The target is a BFN domain-containing protein from Bacillota.

Target sequence: MIEMYVLNVAFFQEGGGFAVLLCDKNNKMVLPIFIGPLEAQSIALALEKQQLPRPITHDLMVNIFQKFGISIQKVVITDIKDGTYYAELYLKDYNNVISVIDSRPSDAIALALRTNSPIYMAPKLIEFTYKYEELIPQ

Starting binder sequence: NEEEIREEIKKLVYEVADELGADIYSEEFLYFVTFVAVNDFLRNGYDKLDEKTREKTKEFIRDALEAGKKYKYQ

Folding the sequences together gives this model.
Amino acid sequence: MIEMYVLNVAFFQEGGGFAVLLCDKNNKMVLPIFIGPLEAQSIALALEKQQLPRPITHDLMVNIFQKFGISIQKVVITDIKDGTYYAELYLKDYNNVISVIDSRPSDAIALALRTNSPIYMAPKLIEFTYKYEELIPQ
Amino acid sequence: NEEEIREEIKKLVYEVADELGADIYSEEFLYFVTFVAVNDFLRNGYDKLDEKTREKTKEFIRDALEAGKKYKYQ
Repeated sequence: MIEMYVLNVAFFQEGGGFAVLLCDKNNKMVLPIFIGPLEAQSIALALEKQQLPRPITHDLMVNIFQKFGISIQKVVITDIKDGTYYAELYLKDYNNVISVIDSRPSDAIALALRTNSPIYMAPKLIEFTYKYEELIPQ
Repeated sequence: NEEEIREEIKKLVYEVADELGADIYSEEFLYFVTFVAVNDFLRNGYDKLDEKTREKTKEFIRDALEAGKKYKYQ
């Protein structure tokens, strides 16, 4: 597994889509994951550590986890099938039982940012990354 | 500075949103569009809104708001 961080959320004007940009710790490669506008908004809020007057869905999920003694151990971007990325949430409950939950990358990332949980990418996804300077040219 | 650019681009976001139907966008979404527009503006190396960069920024904002309109009910 390759540890990643959320570099940014961007709008790609030519394609008309929003994406979260995952980058490796050495700033060598970037995995762009295209997501919906509301999902992108949720991730951007977490990146800027902005709190809204009312909890949005991801805030509510964190509150539920905390209430029931559930912690996020890690998030893994595991696969791509037919252009769709897949993720797994590794949750530990109050009995220290680990459960692996299928998730959209957008949701998993939004939750990881709110809980300061590590994000990983499966090595098989390296071929779908771009060089850092190709996306962040300066 | 970045805060001054953010405030100017925020004004443009509200201007474009008003042109598209101001009551269809939440304040939270307009803030988000401002966030991506500021990042794009700075990534392109711009340091001020002049006549040319203003028009490019408005076009970017319009495209972003239109993309969000498609997902408003999902």

All structures and binding outcomes here come from computational prediction, not from measurement.

## Variant 1: E28Q

Is E28Q predicted to help or harm binding?

Result: Neither, really. Position 28, in the binder's second helix, rests against the target's L52 as either glutamate or glutamine. The two are similar in size, so the charge seems to matter little. The starting binder remains the best design so far.

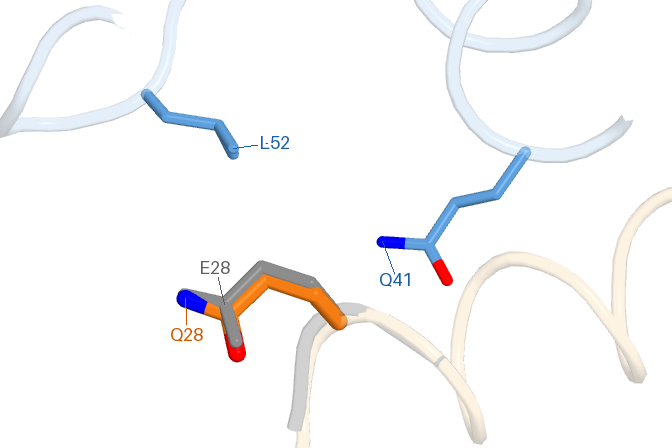
E28Q near the target's Q41 and L52, with the old side chain in gray, the new one in orange and target residues in blue. Only one of the repeated predictions is pictured each time, with dashes for its possible hydrogen bonds; the description keeps to bonds found in a majority of the models.

## Variant 2: F60I

What is the predicted consequence of F60I for binding?

Result: Reduced binding. F60, in the binder's third helix, lies against the target's F11 and Q13, whereas isoleucine reaches only Q13. New contacts elsewhere do not compensate, which suggests that the pairing of aromatic rings with F11 is valuable. F60 stays.

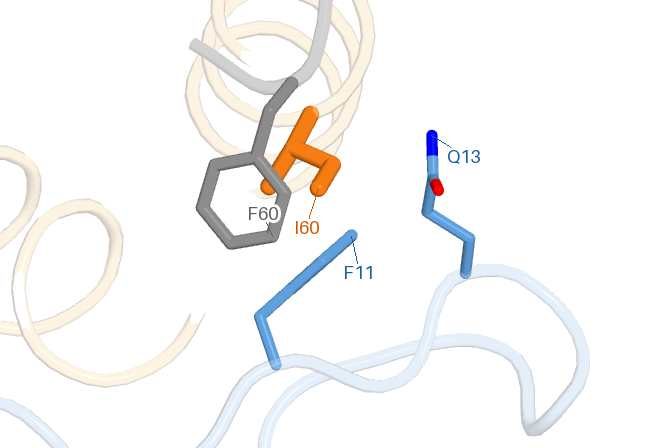
F60I beside the target's F11 and Q13.

## Variant 3: F35Y

Does F35Y raise, lower or preserve predicted binding?

Result: It preserves it. Tyrosine keeps this second-helix position in contact with the target's A44 and E48 and also reaches V9. The added hydroxyl seems to fit without offering an advantage, so F35 stays.

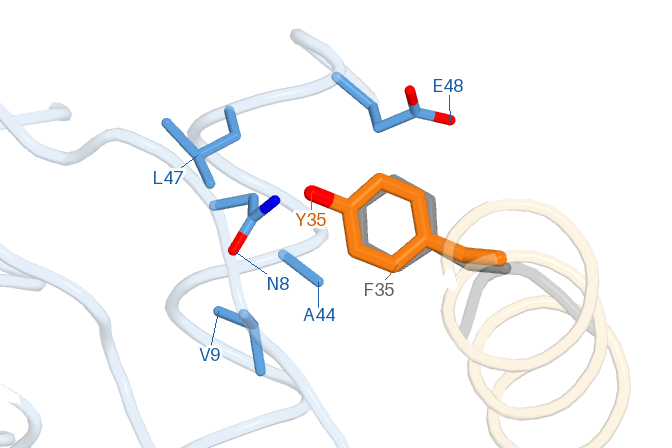
F35Y among the target's N8, V9, A44, L47 and E48.

## Variant 4: F32Y

With F32Y as the only difference from the best design so far, would predicted binding stay the same?

Result: No, it would fall sharply. F32, in the binder's second helix, nestles among the target's V9, F18, A40, Q41 and A44. With tyrosine, no reliable bound arrangement emerges. This mostly nonpolar pocket probably has neither room nor a partner for the hydroxyl.

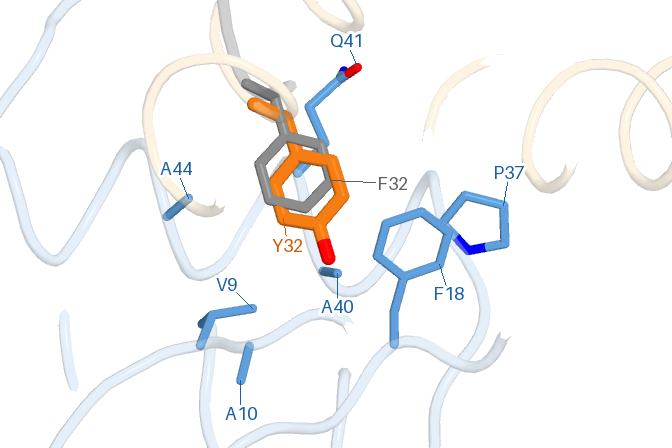
F32Y with the target's V9, A10, F18, P37, A40, Q41 and A44.

## Variant 5: F32W

Is the F32W variant expected to bind more or less tightly than the best design so far?

Result: Much less tightly. Again the binder cannot be placed on the target with confidence. Tryptophan's double ring is probably too large for the pocket that holds phenylalanine.

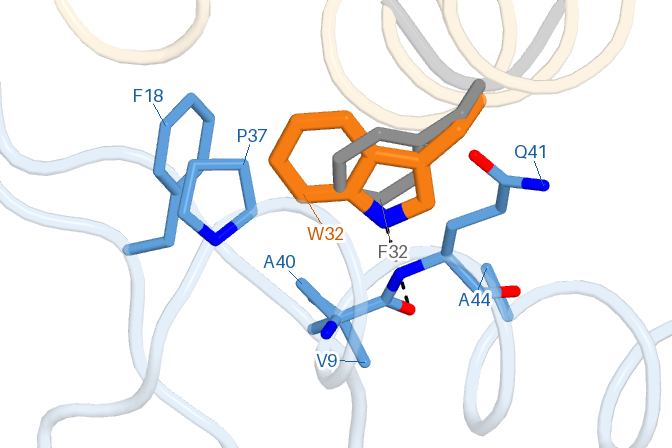
F32W with the target's V9, F18, P37, A40, Q41 and A44.

## Variant 6: R43K

Does R43K bring a predicted gain in affinity?

Result: No, it is about unchanged. R43, in the binder's second helix, only grazes the target's L135, while lysine leans on P137. Both are long and positive, and this shift along the target's tail seems unimportant. R43 stays.

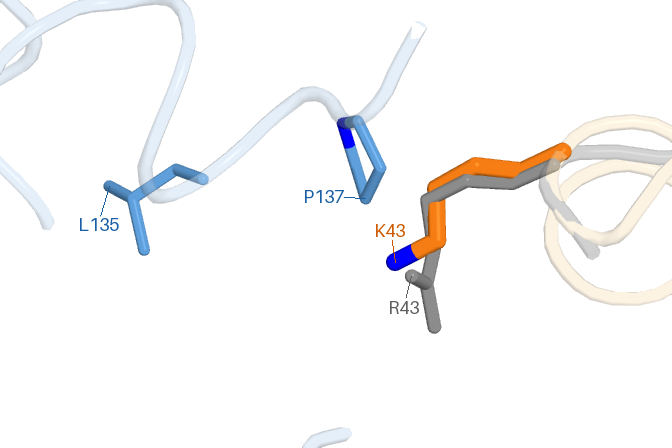
R43K near the target's L135 and P137.

## Variant 7: R6K

Does R6K help or harm modelled binding?

Result: Neither. At this position in the binder's first helix, neither arginine nor lysine makes lasting contact with the target. The binder's Y31 loses its hydrogen bond to the target's E48, at no evident cost. R6 stays.

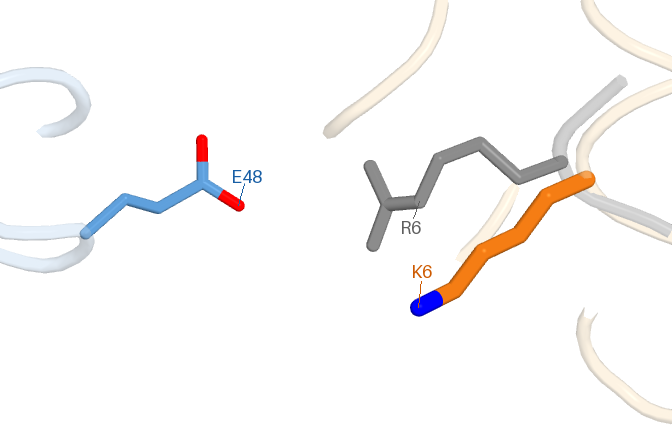
R6K with the target's E48.

## Variant 8: A64I

What does A64I mean for predicted binding?

Result: Greatly reduced binding. A64, in the binder's third helix, sits against the target's F11. Isoleucine keeps that contact and adds F18, so the contacts alone do not explain the drop. A branched side chain may crowd a spot where alanine allows a close approach. A64 stays.

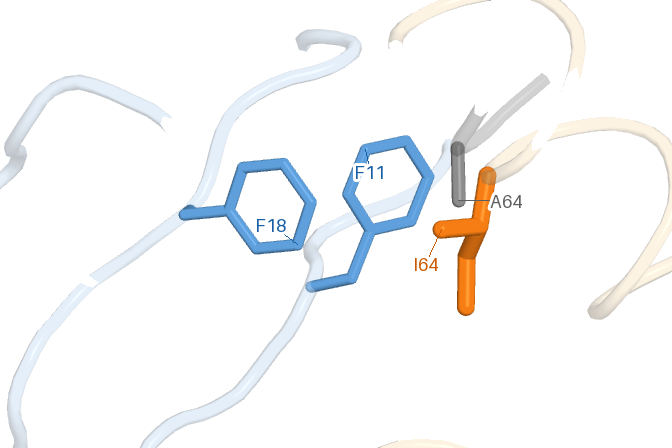
A64I beside the target's F11 and F18.

## Variant 9: R43S

Is R43S expected to raise, lower or preserve binding?

Result: To preserve it. Arginine's faint contact with the target's L135 gives way to serine's faint contact with P137. Neither length nor positive charge appears necessary here, and the swap is not kept.

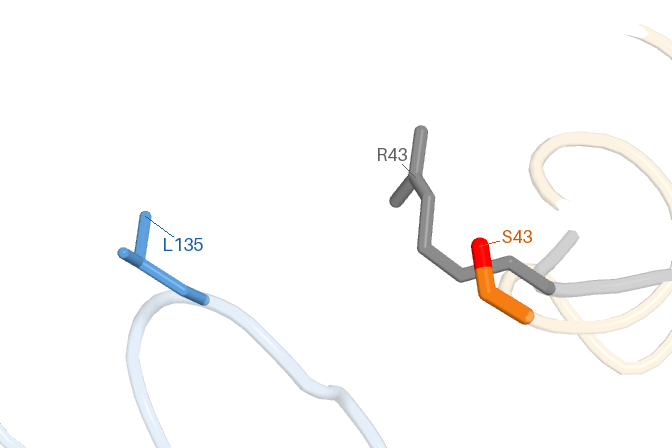
R43S near the target's L135.

## Variant 10: F32N

If F32N were the only change, would computed binding remain the same?

Result: No, it would drop steeply. With asparagine, no dependable complex is predicted. A small polar amide is probably a poor substitute for a ring lying against the target's V9, F18 and A40. The starting binder is still the best design so far.

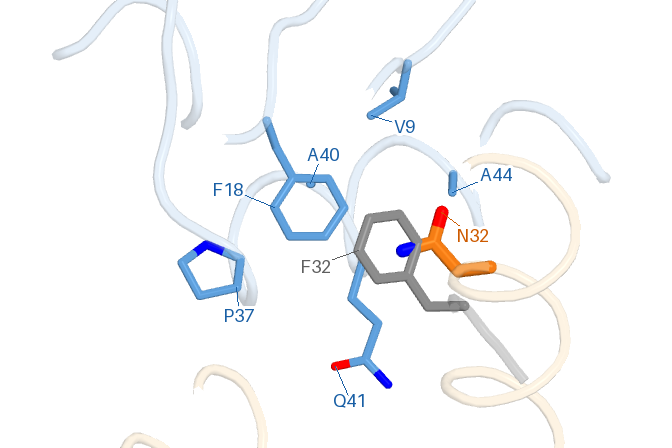
F32N with the target's V9, F18, P37, A40, Q41 and A44.

## Variant 11: F32L

Is the F32L variant predicted to bind more or less tightly than the best design so far?

Result: More tightly. Leucine keeps contact with the target's F18, A40 and Q41, gives up V9 and A44, and adds P37. Elsewhere, the binder's R6 forms a salt bridge with the target's E48, and binder residues E28 and F29 reach the target's Q41 and F18, respectively. A smaller but still nonpolar side chain may let the helix settle more snugly. F32L is carried forward.

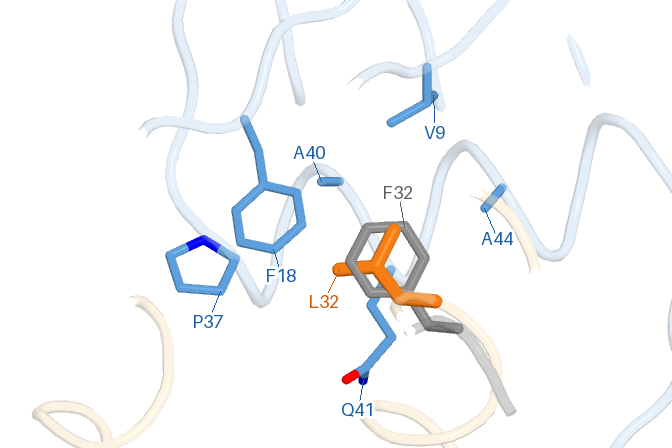
F32L with the target's V9, F18, P37, A40, Q41 and A44.

## Variant 12: E2R

Is E2R a swap that increases predicted affinity?

Result: No, it stays about level. Position 2, at the start of the binder's first helix, has no persistent target contact with either residue, which probably explains why reversing its charge does so little. E2 stays.

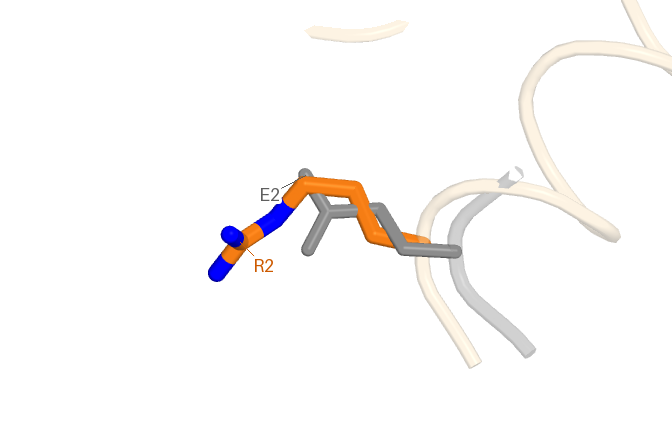
E2R, with no target residue close enough to be drawn.

## Variant 13: L32V

Does L32V help or harm binding in the prediction?

Result: It harms it. Valine still touches the target's A40 and Q41 but loses leucine's contacts with F18 and P37. Although nonpolar, it seems too short to cover that patch, and a new contact between the binder's Y71 and the target's G36 does not make up the loss. L32 stays.

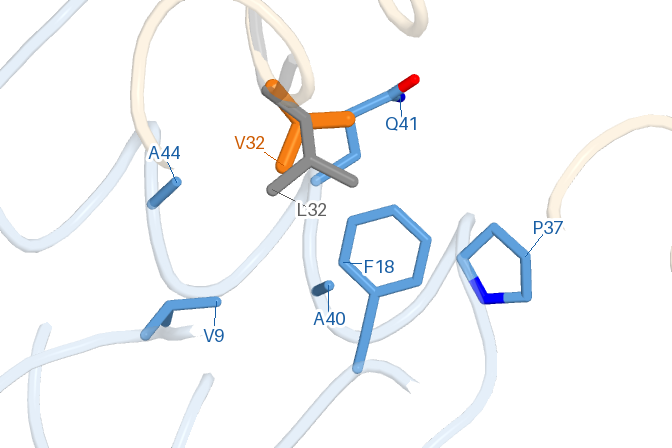
L32V with the target's V9, F18, P37, A40, Q41 and A44.

## Variant 14: E28G

How does E28G affect predicted binding?

Result: It enhances it. Glutamate lies against the target's Q41 and L52, while glycine hardly meets either, so the gain does not come from added contacts. Since glutamine made no difference earlier, relief from bulk or a freer backbone is a likelier reason than loss of charge. The best design so far is now F32L/E28G.

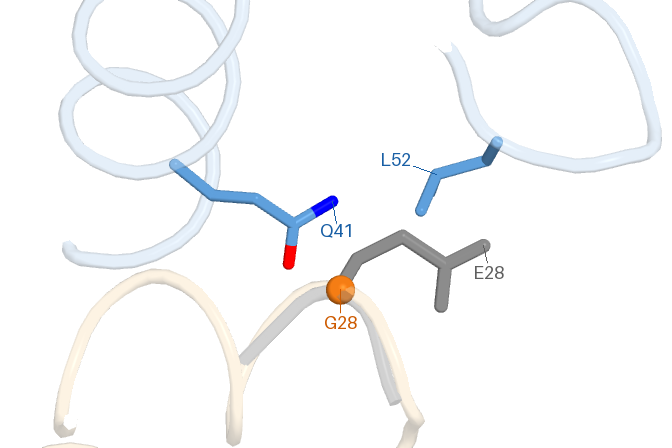
E28G near the target's Q41 and L52.

## Variant 15: G68I

Does G68I raise, lower or preserve computed binding?

Result: It raises it greatly. Glycine, in the binder's third helix, only brushes the target's P37. Isoleucine presses against both P37 and F18, apparently filling a vacant nonpolar space. Meanwhile, the binder's F29 trades the target's F18 for L38, and the binder's D63 no longer packs against the target's Q13. G68I joins the two swaps already kept.

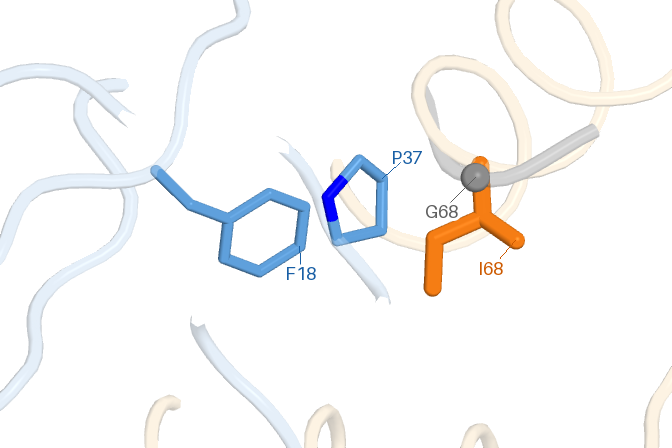
G68I beside the target's F18 and P37.

## Variant 16: L32V

If L32V were the only difference from the best design so far, now F32L/E28G/G68I, would predicted binding remain the same?

Result: Yes, roughly. Valine again keeps the target's A40 and Q41 and loses F18 and P37, this time without a clear penalty. The binder's I68 now covers those two residues and may compensate, though E28G has also been added since the earlier test. L32 stays.

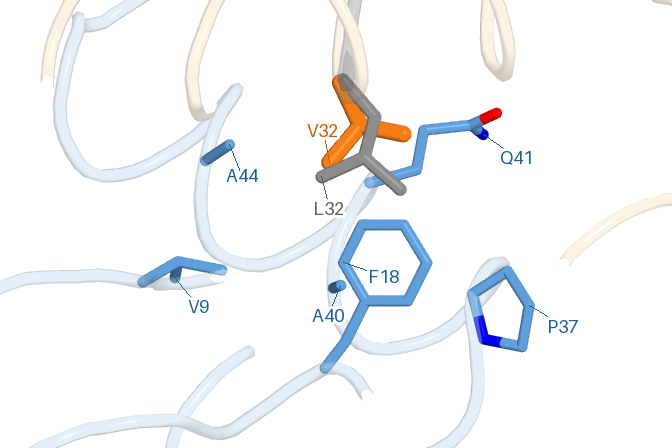
L32V in the updated binder, with the target's V9, F18, P37, A40, Q41 and A44.

## Variant 17: I68W

Is the I68W variant modelled as binding more or less tightly than the best design so far?

Result: Less tightly. Tryptophan keeps the target's P37 but loses F18, and the binder's F29 shifts back from the target's L38 to F18. The broad, flat ring probably cannot fit the space that isoleucine fills. I68 stays.

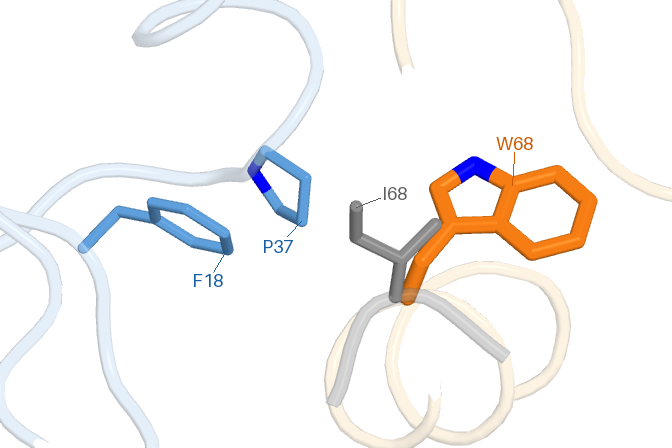
I68W beside the target's F18 and P37.

## Variant 18: R43H

Is R43H expected to improve affinity?

Result: No, it leaves it much the same. Arginine now rests on the target's P137, and histidine does likewise. As with lysine and serine, this position seems indifferent to the swap. R43 stays.

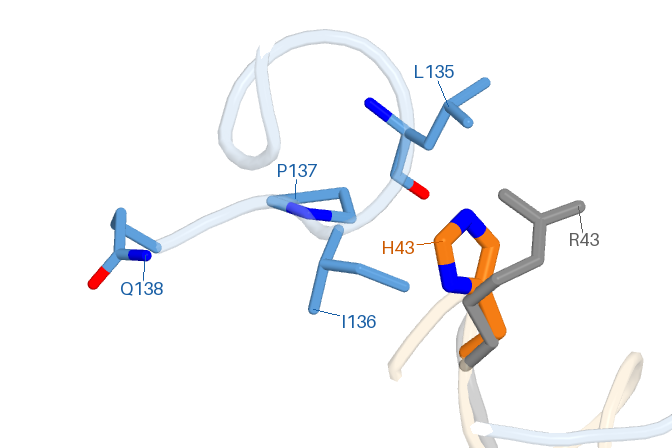
R43H near the target's L135, I136, P137 and Q138.

## Variant 19: Y31R

Is Y31R predicted to help or harm binding?

Result: To harm it. Y31, in the binder's second helix, lies against the target's A44, L45 and Q50 and hydrogen-bonds to E48. Arginine only skims L45, Q50 and L52, and the binder's R6 loses its salt bridge to E48. The binder's F35 gains the target's L47, but a flexible, charged chain seems unable to replace the ring's packing. Y31 stays.

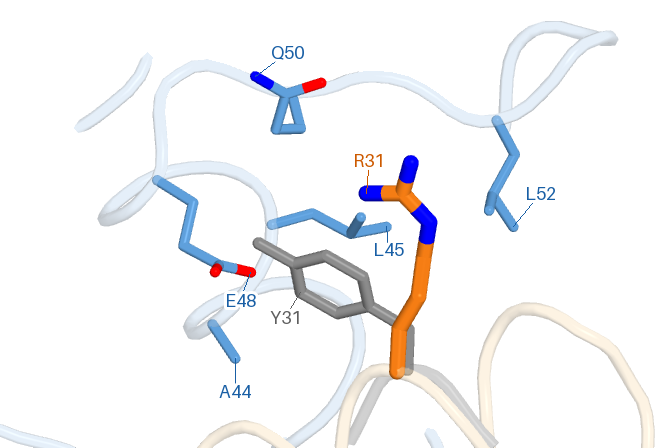
Y31R among the target's A44, L45, E48, Q50 and L52.

## The final design

Which design comes out best overall?

It is E28G/F32L/G68I, which has a confidently modelled interface and is predicted to bind far better than the starting binder.

Final binder sequence: NEEEIREEIKKLVYEVADELGADIYSEGFLYLVTFVAVNDFLRNGYDKLDEKTREKTKEFIRDALEAIKKYKYQ

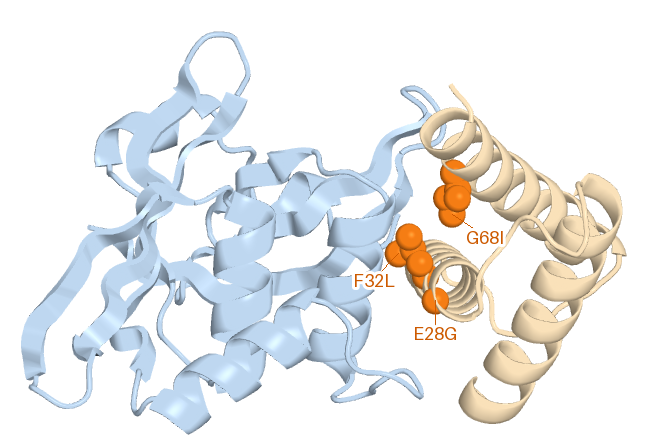
The final complex, with the target in pale blue, the binder in pale orange and the changed side chains as orange spheres.

## What does this target want from a binder?

The predictions favor well-fitted nonpolar side chains over the target's F18 and P37: leucine at binder position 32 and isoleucine at 68. They disfavor tyrosine, tryptophan and asparagine at 32, and tryptophan at 68. Valine at 32 is tolerated only with G28 and I68 in place.

Against the target's F11, they favor an aromatic ring at binder position 60 and a small alanine at 64, with isoleucine to be avoided at both. Along the target's helix at A44 to E48, they favor tyrosine over arginine at 31 and accept phenylalanine or tyrosine at 35. Glycine is preferred at 28, while the swaps tried at 2, 6 and 43 make little difference.

The binder's F29, V36, A67 and Y71 supply further packing, and its N39 and D63 hydrogen-bond to the target's N8 and Q13, respectively, though none of these was varied. Overall, the predictions favor side chains sized to the available space, and extra contacts alone are no guarantee of a gain.